Our starting design was a 119-residue nanobody, set against a mostly helical face of a MmcQ/YjbR family DNA-binding protein from Pseudonocardia. Every structure and binding effect here is a model prediction, and none should be taken as an experimental finding.

The target: MAVIEDVRPLGAGLERSYQVYVRGRLKFRVKQIVYVAFSLDESVMGFAFPKEERAALVASEPHKFQMPSASDMRFNWVHADLAALDPTEARELVVDAWRMVVPKKLCRAYNLTHPNGPG

The starting nanobody: QVQLVESGGGLVQAGGSLRLSCAASGIIFDLFSMGWYRQAPGKERELVAGIAIHSGRTYYADSVKGRFTISRDNAKNTVYLQMNSLKPEDTAVYYCAAFEAGDNSQTYWGQGTQVTVSS

Computed backbone of the complex, before any changes:
């Protein structure tokens, strides 16, 4: 069972990543791109994920993942219920979302220093 | 130069099994997510199964969930699709795809392998 504190350190620790609050909601950004965002009650994590593939992710594990709101359907975005995830699982989703918004060189550097993932 | 070469297609009776392989060259496997797509005559290409870039999370279209399994062998730079309990509606050209990590990602496609399921 994951909580926001299991992933919060990644929002500032990943290369080029920083945290911001927008209307009380925590977001992780690289440049101007939000790649992770949390609901106000911190129970739901939105994260970058290819929009062409998210229906299959949701179908594979519908107790963990949900489609985004109608207004967000045009973006590479999907939701997870944090309580349905293991902490390791939640960290992996955050790092994969971050990989979508940084250059390959940074992804390669991360993989070399984290051969078994974020832990 | 990235190259993807599919193999393992063929003619099989309904209820049978096939195993597709996609040999990849010119890529660092842990910087690519991989997927199998299929296209039947007169239909749009659709995702069948995907495997995430680093975490190895797999996901499946509803129509194949429970029957197909995607896997990867990083040592051999090969992705597999085990197809069990095949149905005539699974008849299609199956394509391997590789999706590069990063903010300027590219997608690479194989030439496809025909799968024909007879009743």
């Amino acid at each position: 069972m994951a909580v926001i504190e299991d992933v919060r350190p990644l929002g500032a620790g990943l290369e080029r990543s920083y945290q911001v609050y927008v209307r009380g909601r925590l977001k992780f950004r690289v440049k101007q791109i939000v790649y992770v965002a949390f609901s106000l009650d911190e129970s739901v994590m939105g994260f970058a994920f290819p929009k062409e593939e998210r229906a299959a992710l949701v179908a594979s594990e519908p107790h963990k993942f949900q489609m985004p709101s109608a207004s967000d359907m045009r973006f590479n975005w999907v939701h997870a219920d944090l309580a349905a995830l293991d902490p390791t699982e939640a960290r992996e989703l955050v790092v994969d979302a971050w990989r979508m918004v940084v250059p390959k060189k940074l992804c390669r550097a991360y993989n070399l220093t984290h051969p078994n993932g974020p832990g | 130069q990235v190259q993807l070469v599919e193999s393992g297609g063929g003619l099989v009776q309904a209820g049978g099994s096939l195993r597709l392989s996609c040999a990849a060259s010119g890529i660092i496997f842990d910087l690519f997510s991989m997927g199998w797509y299929r296209q039947a005559p007169g239909k749009e290409r659709e995702l069948v199964a995907g495997i995430a870039i680093h975490s190895g999370r797999t996901y499946y279209a509803d129509s194949v969930k429970g029957r197909f399994t995607i896997s990867r062998d990083n040592a051999k730079n090969t992705v597999y699709l085990q197809m069990n309990s095949l149905k005539p509606e699974d008849t299609a050209v199956y394509y391997c795809a590789a999706f590069e990590a990063g903010d300027n990602s590219q997608t690479y496609w194989g030439q496809g392998t025909q799968v024909t399921v007879s009743s």

We number sequentially along each chain, without an antibody scheme. The nanobody's CDR1 lay against the target's Cys107, Arg108 and Asn111. CDR2 reached from the target's Arg99 across to Glu53, Glu61 and Glu89, with framework residues alongside, and CDR3 followed the target's stretch from Arg99 to Lys104.

The first variant was G102N, and the verdict was greatly reduced predicted binding. Gly102 in CDR3 had made a backbone-to-backbone hydrogen bond with the target's Arg99. With asparagine, the nanobody could not be placed reliably. Such a close approach may leave little room for a side chain.

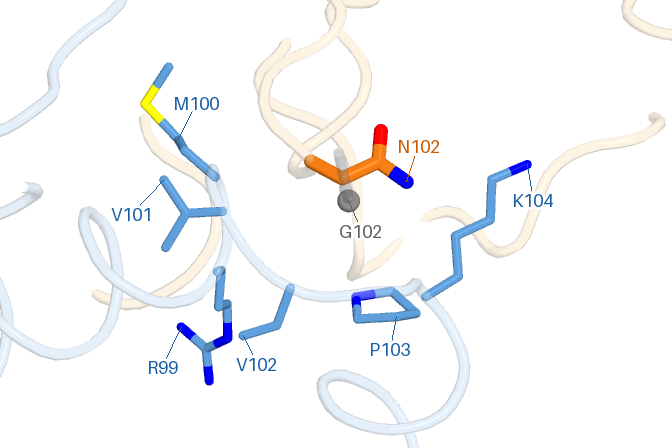
G102N near the target's Arg99 to Lys104, with the old side chain gray, the new one orange and target residues blue. The close-ups each come from a single predicted structure, whose polar contacts are dashed; the text goes by what most predictions agree on, which may be fewer bonds.

As a result of A101I with D103Y, much predicted affinity was lost. In CDR3, Ala101 had rested on the target's Cys107, while Asp103 lay along the target's Val101, Val102 and Pro103, sharing a backbone hydrogen bond with Val102. Both replacements added bulk, and either might explain why no dependable pose emerged.

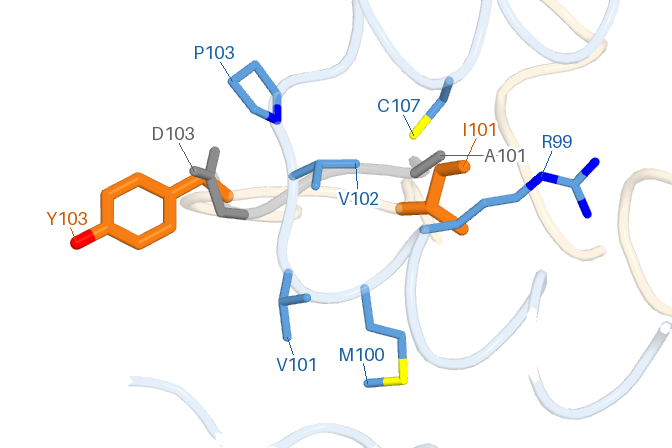
A101I and D103Y with the target's Arg99 to Pro103 and Cys107.

Once H54R and A101I were made, the nanobody was expected to grip far more loosely than the parent sequence. His54 in CDR2 had leaned on the target's Arg99 and Asn111. The placement became uncertain, and the two effects could not be separated.

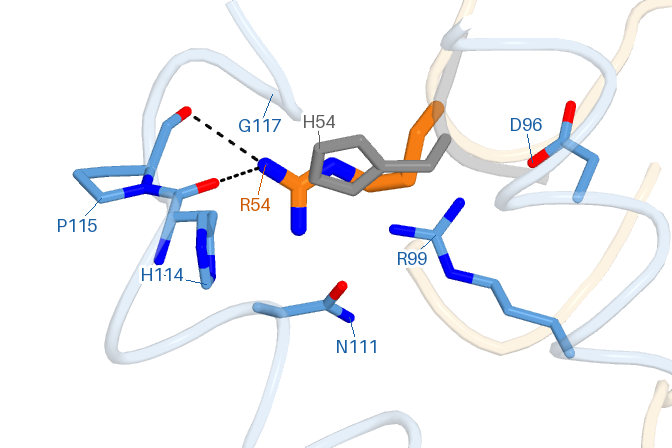
H54R with the target's Arg99, Asn111, His114 and Pro115.

The form carrying I28T and D103Y performed worse than the parent sequence in the predictions. Ile28 in CDR1 had only grazed the target's Arg108, so the tyrosine in the closely fitted CDR3 seemed the likelier cause. Without a trustworthy pose, that remained a guess.

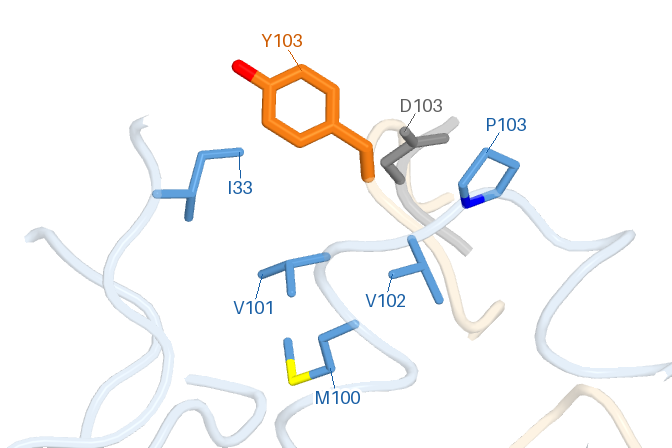
D103Y with the target's Ile33 and Met100 to Pro103.

The verdict on A101I alone was sharply reduced predicted binding. Exchanging the methyl group that touched the target's Cys107 for a branched side chain was enough to unsettle the pose. It could therefore have accounted for both earlier losses that included it.

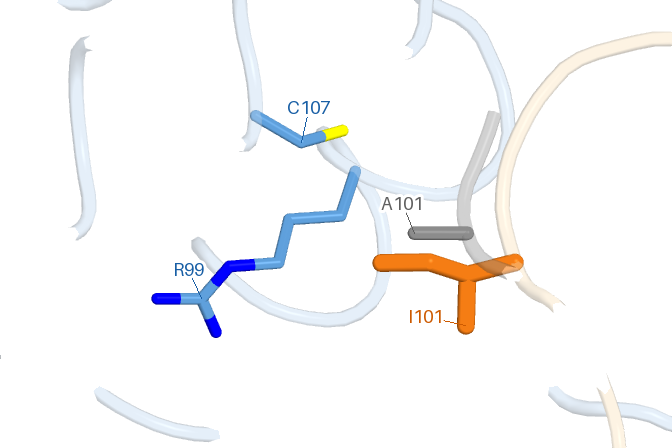
A101I with the target's Arg99 and Cys107.

As a result of L31Y with Y59E, computed affinity fell steeply, and no clear pose remained. Leu31 in CDR1 had contacted the target's Cys107 and Arg108. Tyr59 in CDR2 had covered the target's Phe49, Glu53, Ala56 and Leu57, and hydrogen-bonded to Glu53. Glutamate would remove that ring and bring acid near acid, a plausible cost, although L31Y may have contributed.

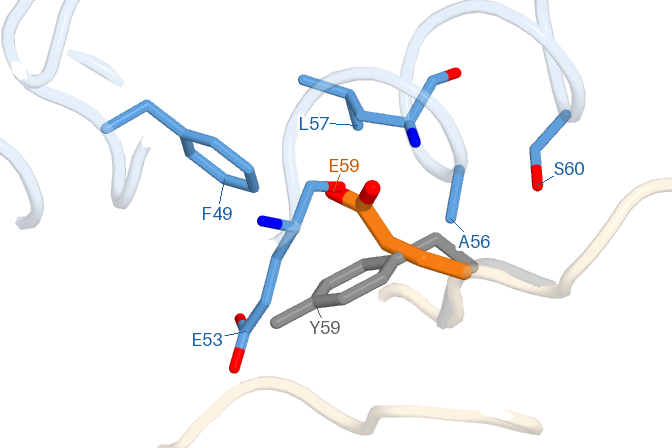
Y59E, laid onto the earlier design's pose, with the target's Phe49, Glu53, Ala56 and Leu57.

Once R57Y was made, the predicted grip was looser than that of the parent sequence, and the pose was uncertain. Arg57 in CDR2 had formed salt bridges with the target's Glu61 and Glu89 and lain against Phe65, despite the like charge of the target's Lys64 nearby. A neutral tyrosine could not supply those bridges.

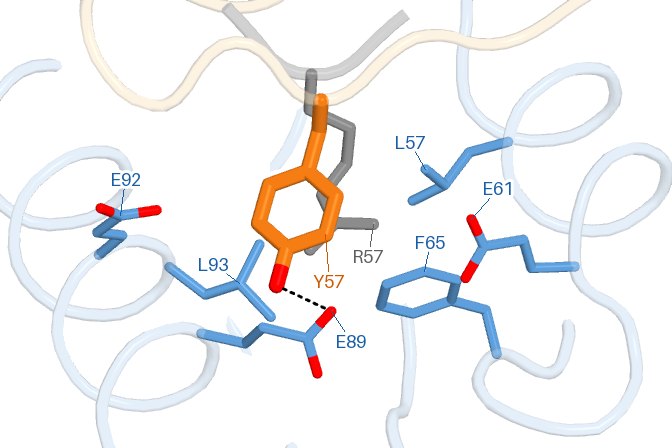
R57Y with the target's Glu61, Phe65 and Glu89.

The form combining H54R and F99L was predicted to perform far better than the parent sequence. Arg54 kept histidine's contacts with the target's Arg99 and Asn111, and added hydrogen bonds to Asn111 and the backbone of His114 and Pro115. Its reach may have outweighed repulsion from that target arginine. In CDR3, Phe99 had brushed the target's Glu53, whereas Leu99 brushed Pro50. Neither replacement was tested alone, so they shared the credit, and this variant became the parent sequence.

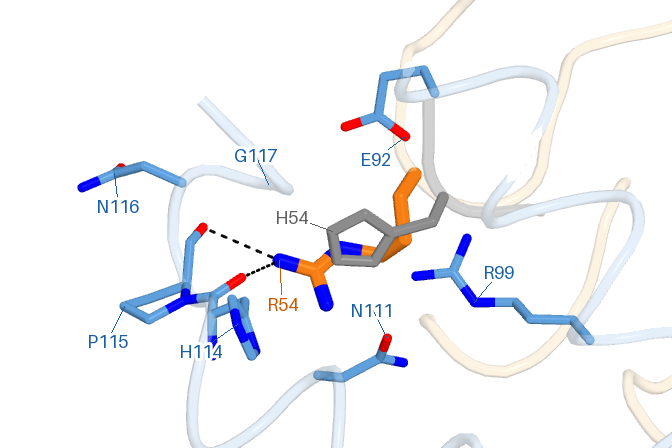
H54R with the target's Arg99, Asn111, His114 and Pro115.

The verdict on A101I in this background was greatly reduced predicted binding. Ala101 had been touching both Arg99 and Cys107 of the target, and isoleucine kept only Cys107. The nanobody's Ile53 also left the target's Arg99, and Arg54 lost its hydrogen bond to Asn111. The extra bulk seemed to wedge the surfaces apart.

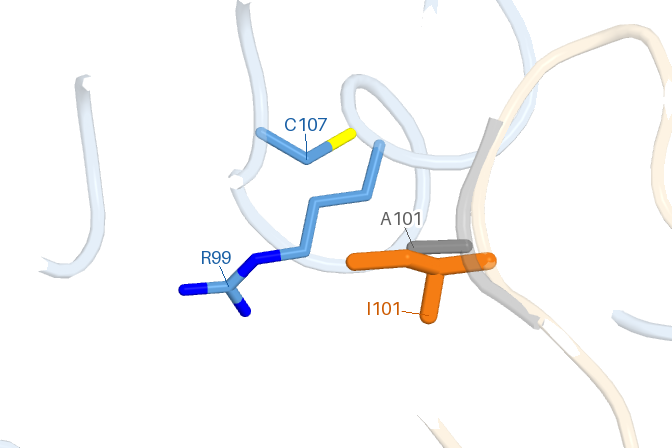
A101I with the target's Arg99 and Cys107.

As a result of D30V with D103I, predicted affinity was lost. In CDR1, Val30 gave up the backbone hydrogen bond that Asp30 had made to the target's Asn111. Ile103 kept its backbone bond to the target's Val102 but lost touch with Pro103. Other contacts shifted both ways, including a new salt bridge from the nanobody's Glu100 to the target's Arg108, so no single cause stood out.

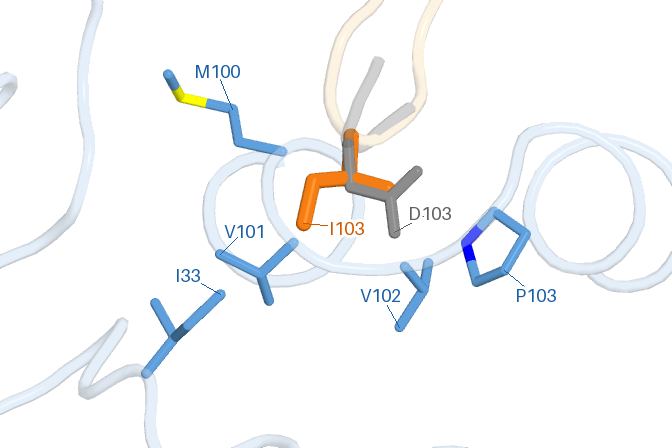
D103I with the target's Ile33 and Met100 to Pro103.

Once I28V was made, the nanobody was expected to grip about as tightly as the parent sequence. Ile28 had by now settled on the target's Arg108, and the shorter valine made no lasting contact. That interaction apparently mattered little, and the isoleucine stayed.

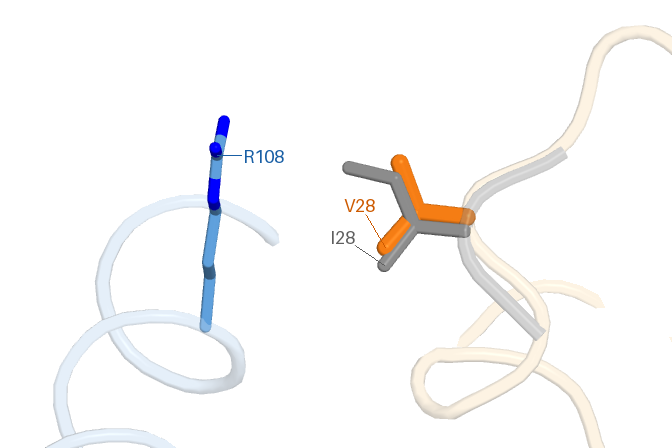
I28V with the target's Arg108.

The G102D form was predicted to perform far worse than the parent sequence. As with asparagine, the backbone pairing with the target's Arg99 gave way to an unreliable pose. A neutral and a charged side chain had fared alike, suggesting a need for glycine's small size or flexibility.

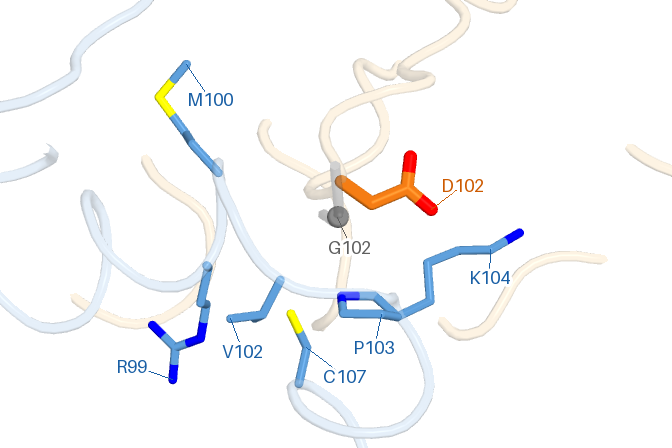
G102D with the target's Arg99, Met100, Val102 and Lys104.

The verdict on R57W was much weaker predicted binding. Tryptophan spread over the target's Glu61, Lys64, Phe65, Glu89 and Leu93, but both salt bridges were gone. Elsewhere, the nanobody's Tyr37 and Ser55 gained hydrogen bonds, while Arg54 lost the one to the target's Asn111. As with tyrosine, aromatic surface seemed a poor substitute for charge.

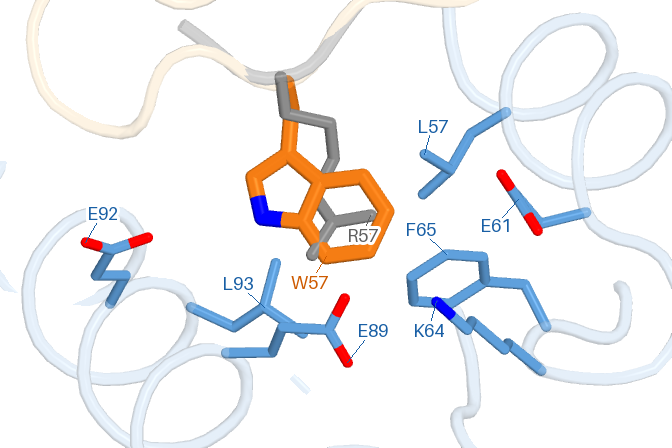
R57W with the target's Glu61, Lys64, Phe65, Glu89 and Leu93.

As a result of I53L with G102P, computed affinity dropped sharply. In CDR2, Leu53 lost isoleucine's contact with the target's Arg99. Pro102 only skimmed the target, without glycine's backbone hydrogen bond, and the nanobody's Asp30, Leu31 and Arg54 also lost interactions. Rigid proline fitted the pattern at position 102, though its effect was not isolated.

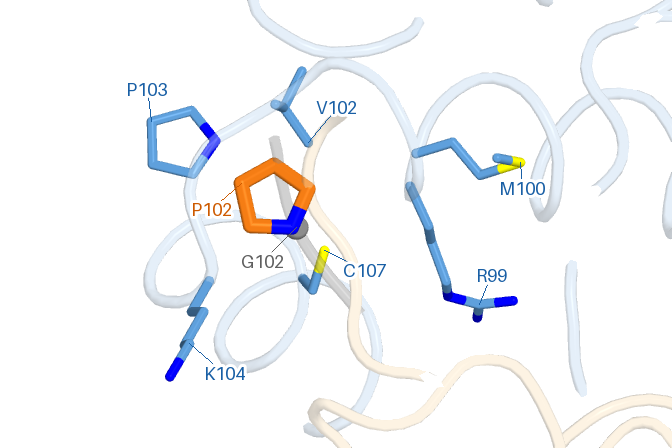
G102P with the target's Arg99, Met100, Val102 and Lys104.

Once S33T was made, the nanobody was predicted to grip more tightly than the parent sequence. Ser33 in CDR1 had made no consistent contact, whereas threonine both hydrogen-bonded to the target's Glu53 and nestled against it. Its extra methyl may have helped position the hydroxyl. The loop's contacts shifted too: Asp30 traded its bond to the target's Asn111 for a salt bridge with Arg108, Phe32 met the target's Pro50 and Asp96, and Ile28 and Leu31 lost contacts. This variant became the parent sequence.

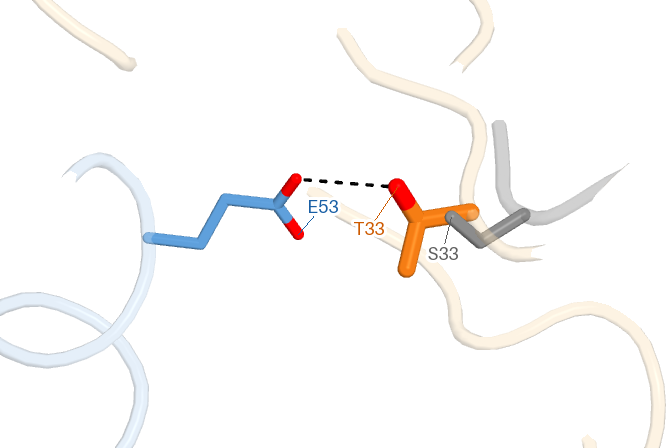
S33T with the target's Glu53.

The form carrying R57S and Y59A performed far worse than the parent sequence in the predictions, and had no convincing pose. Together, these small side chains removed the charge facing the target's Glu61 and Glu89 and the ring beside its Phe49 and Leu57. Their separate costs were unknown.

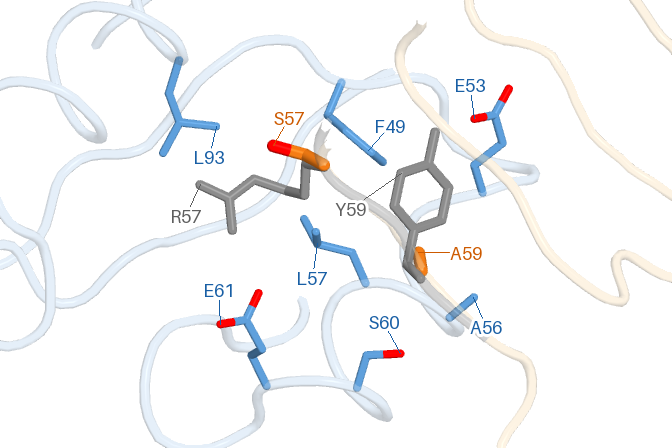
R57S and Y59A, laid onto the earlier design's pose, with the target's Phe49, Glu53, Leu57 and Glu61.

The best design overall carried S33T, H54R and F99L. It had a confidently modelled interface and was predicted to bind far better than the start.

Its sequence: QVQLVESGGGLVQAGGSLRLSCAASGIIFDLFTMGWYRQAPGKERELVAGIAIRSGRTYYADSVKGRFTISRDNAKNTVYLQMNSLKPEDTAVYYCAALEAGDNSQTYWGQGTQVTVSS

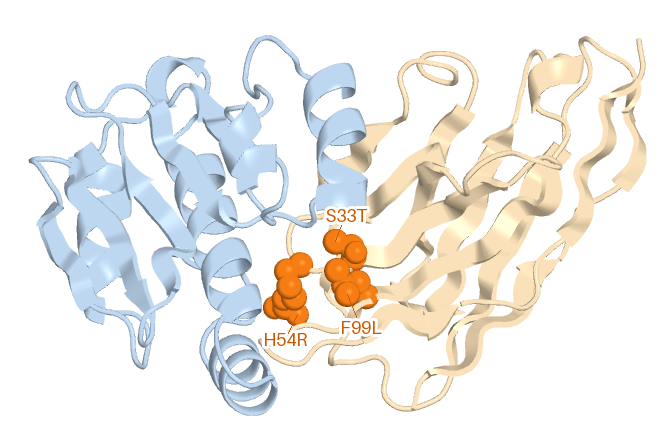
The whole final complex, with the target pale blue, the nanobody pale orange and the S33T, H54R and F99L side chains as orange spheres.

So what did this target want? The predictions favored a positive Arg57 between the target's Glu61 and Glu89, and hydroxyl-bearing Thr33 and Tyr59 at its Glu53, with the tyrosine ring covering the neighboring hydrophobic patch. They favored a long Arg54 by the target's Asn111 together with Leu99 by its Pro50. The acidic Asp30 and Glu100 complemented the target's Arg108 and Lys104.

In CDR3, they favored a tiny Ala101 against the target's Cys107, and Gly102 and Asp103 pairing with the target's backbone. Position 28 tolerated a slight trim. The changes to avoid were bulk at 101, side chains at 102 and aromatics in place of Arg57. Less certainly, since these were only tested in pairs, the predictions also argued against large hydrophobic residues at 103 and against giving up Tyr59.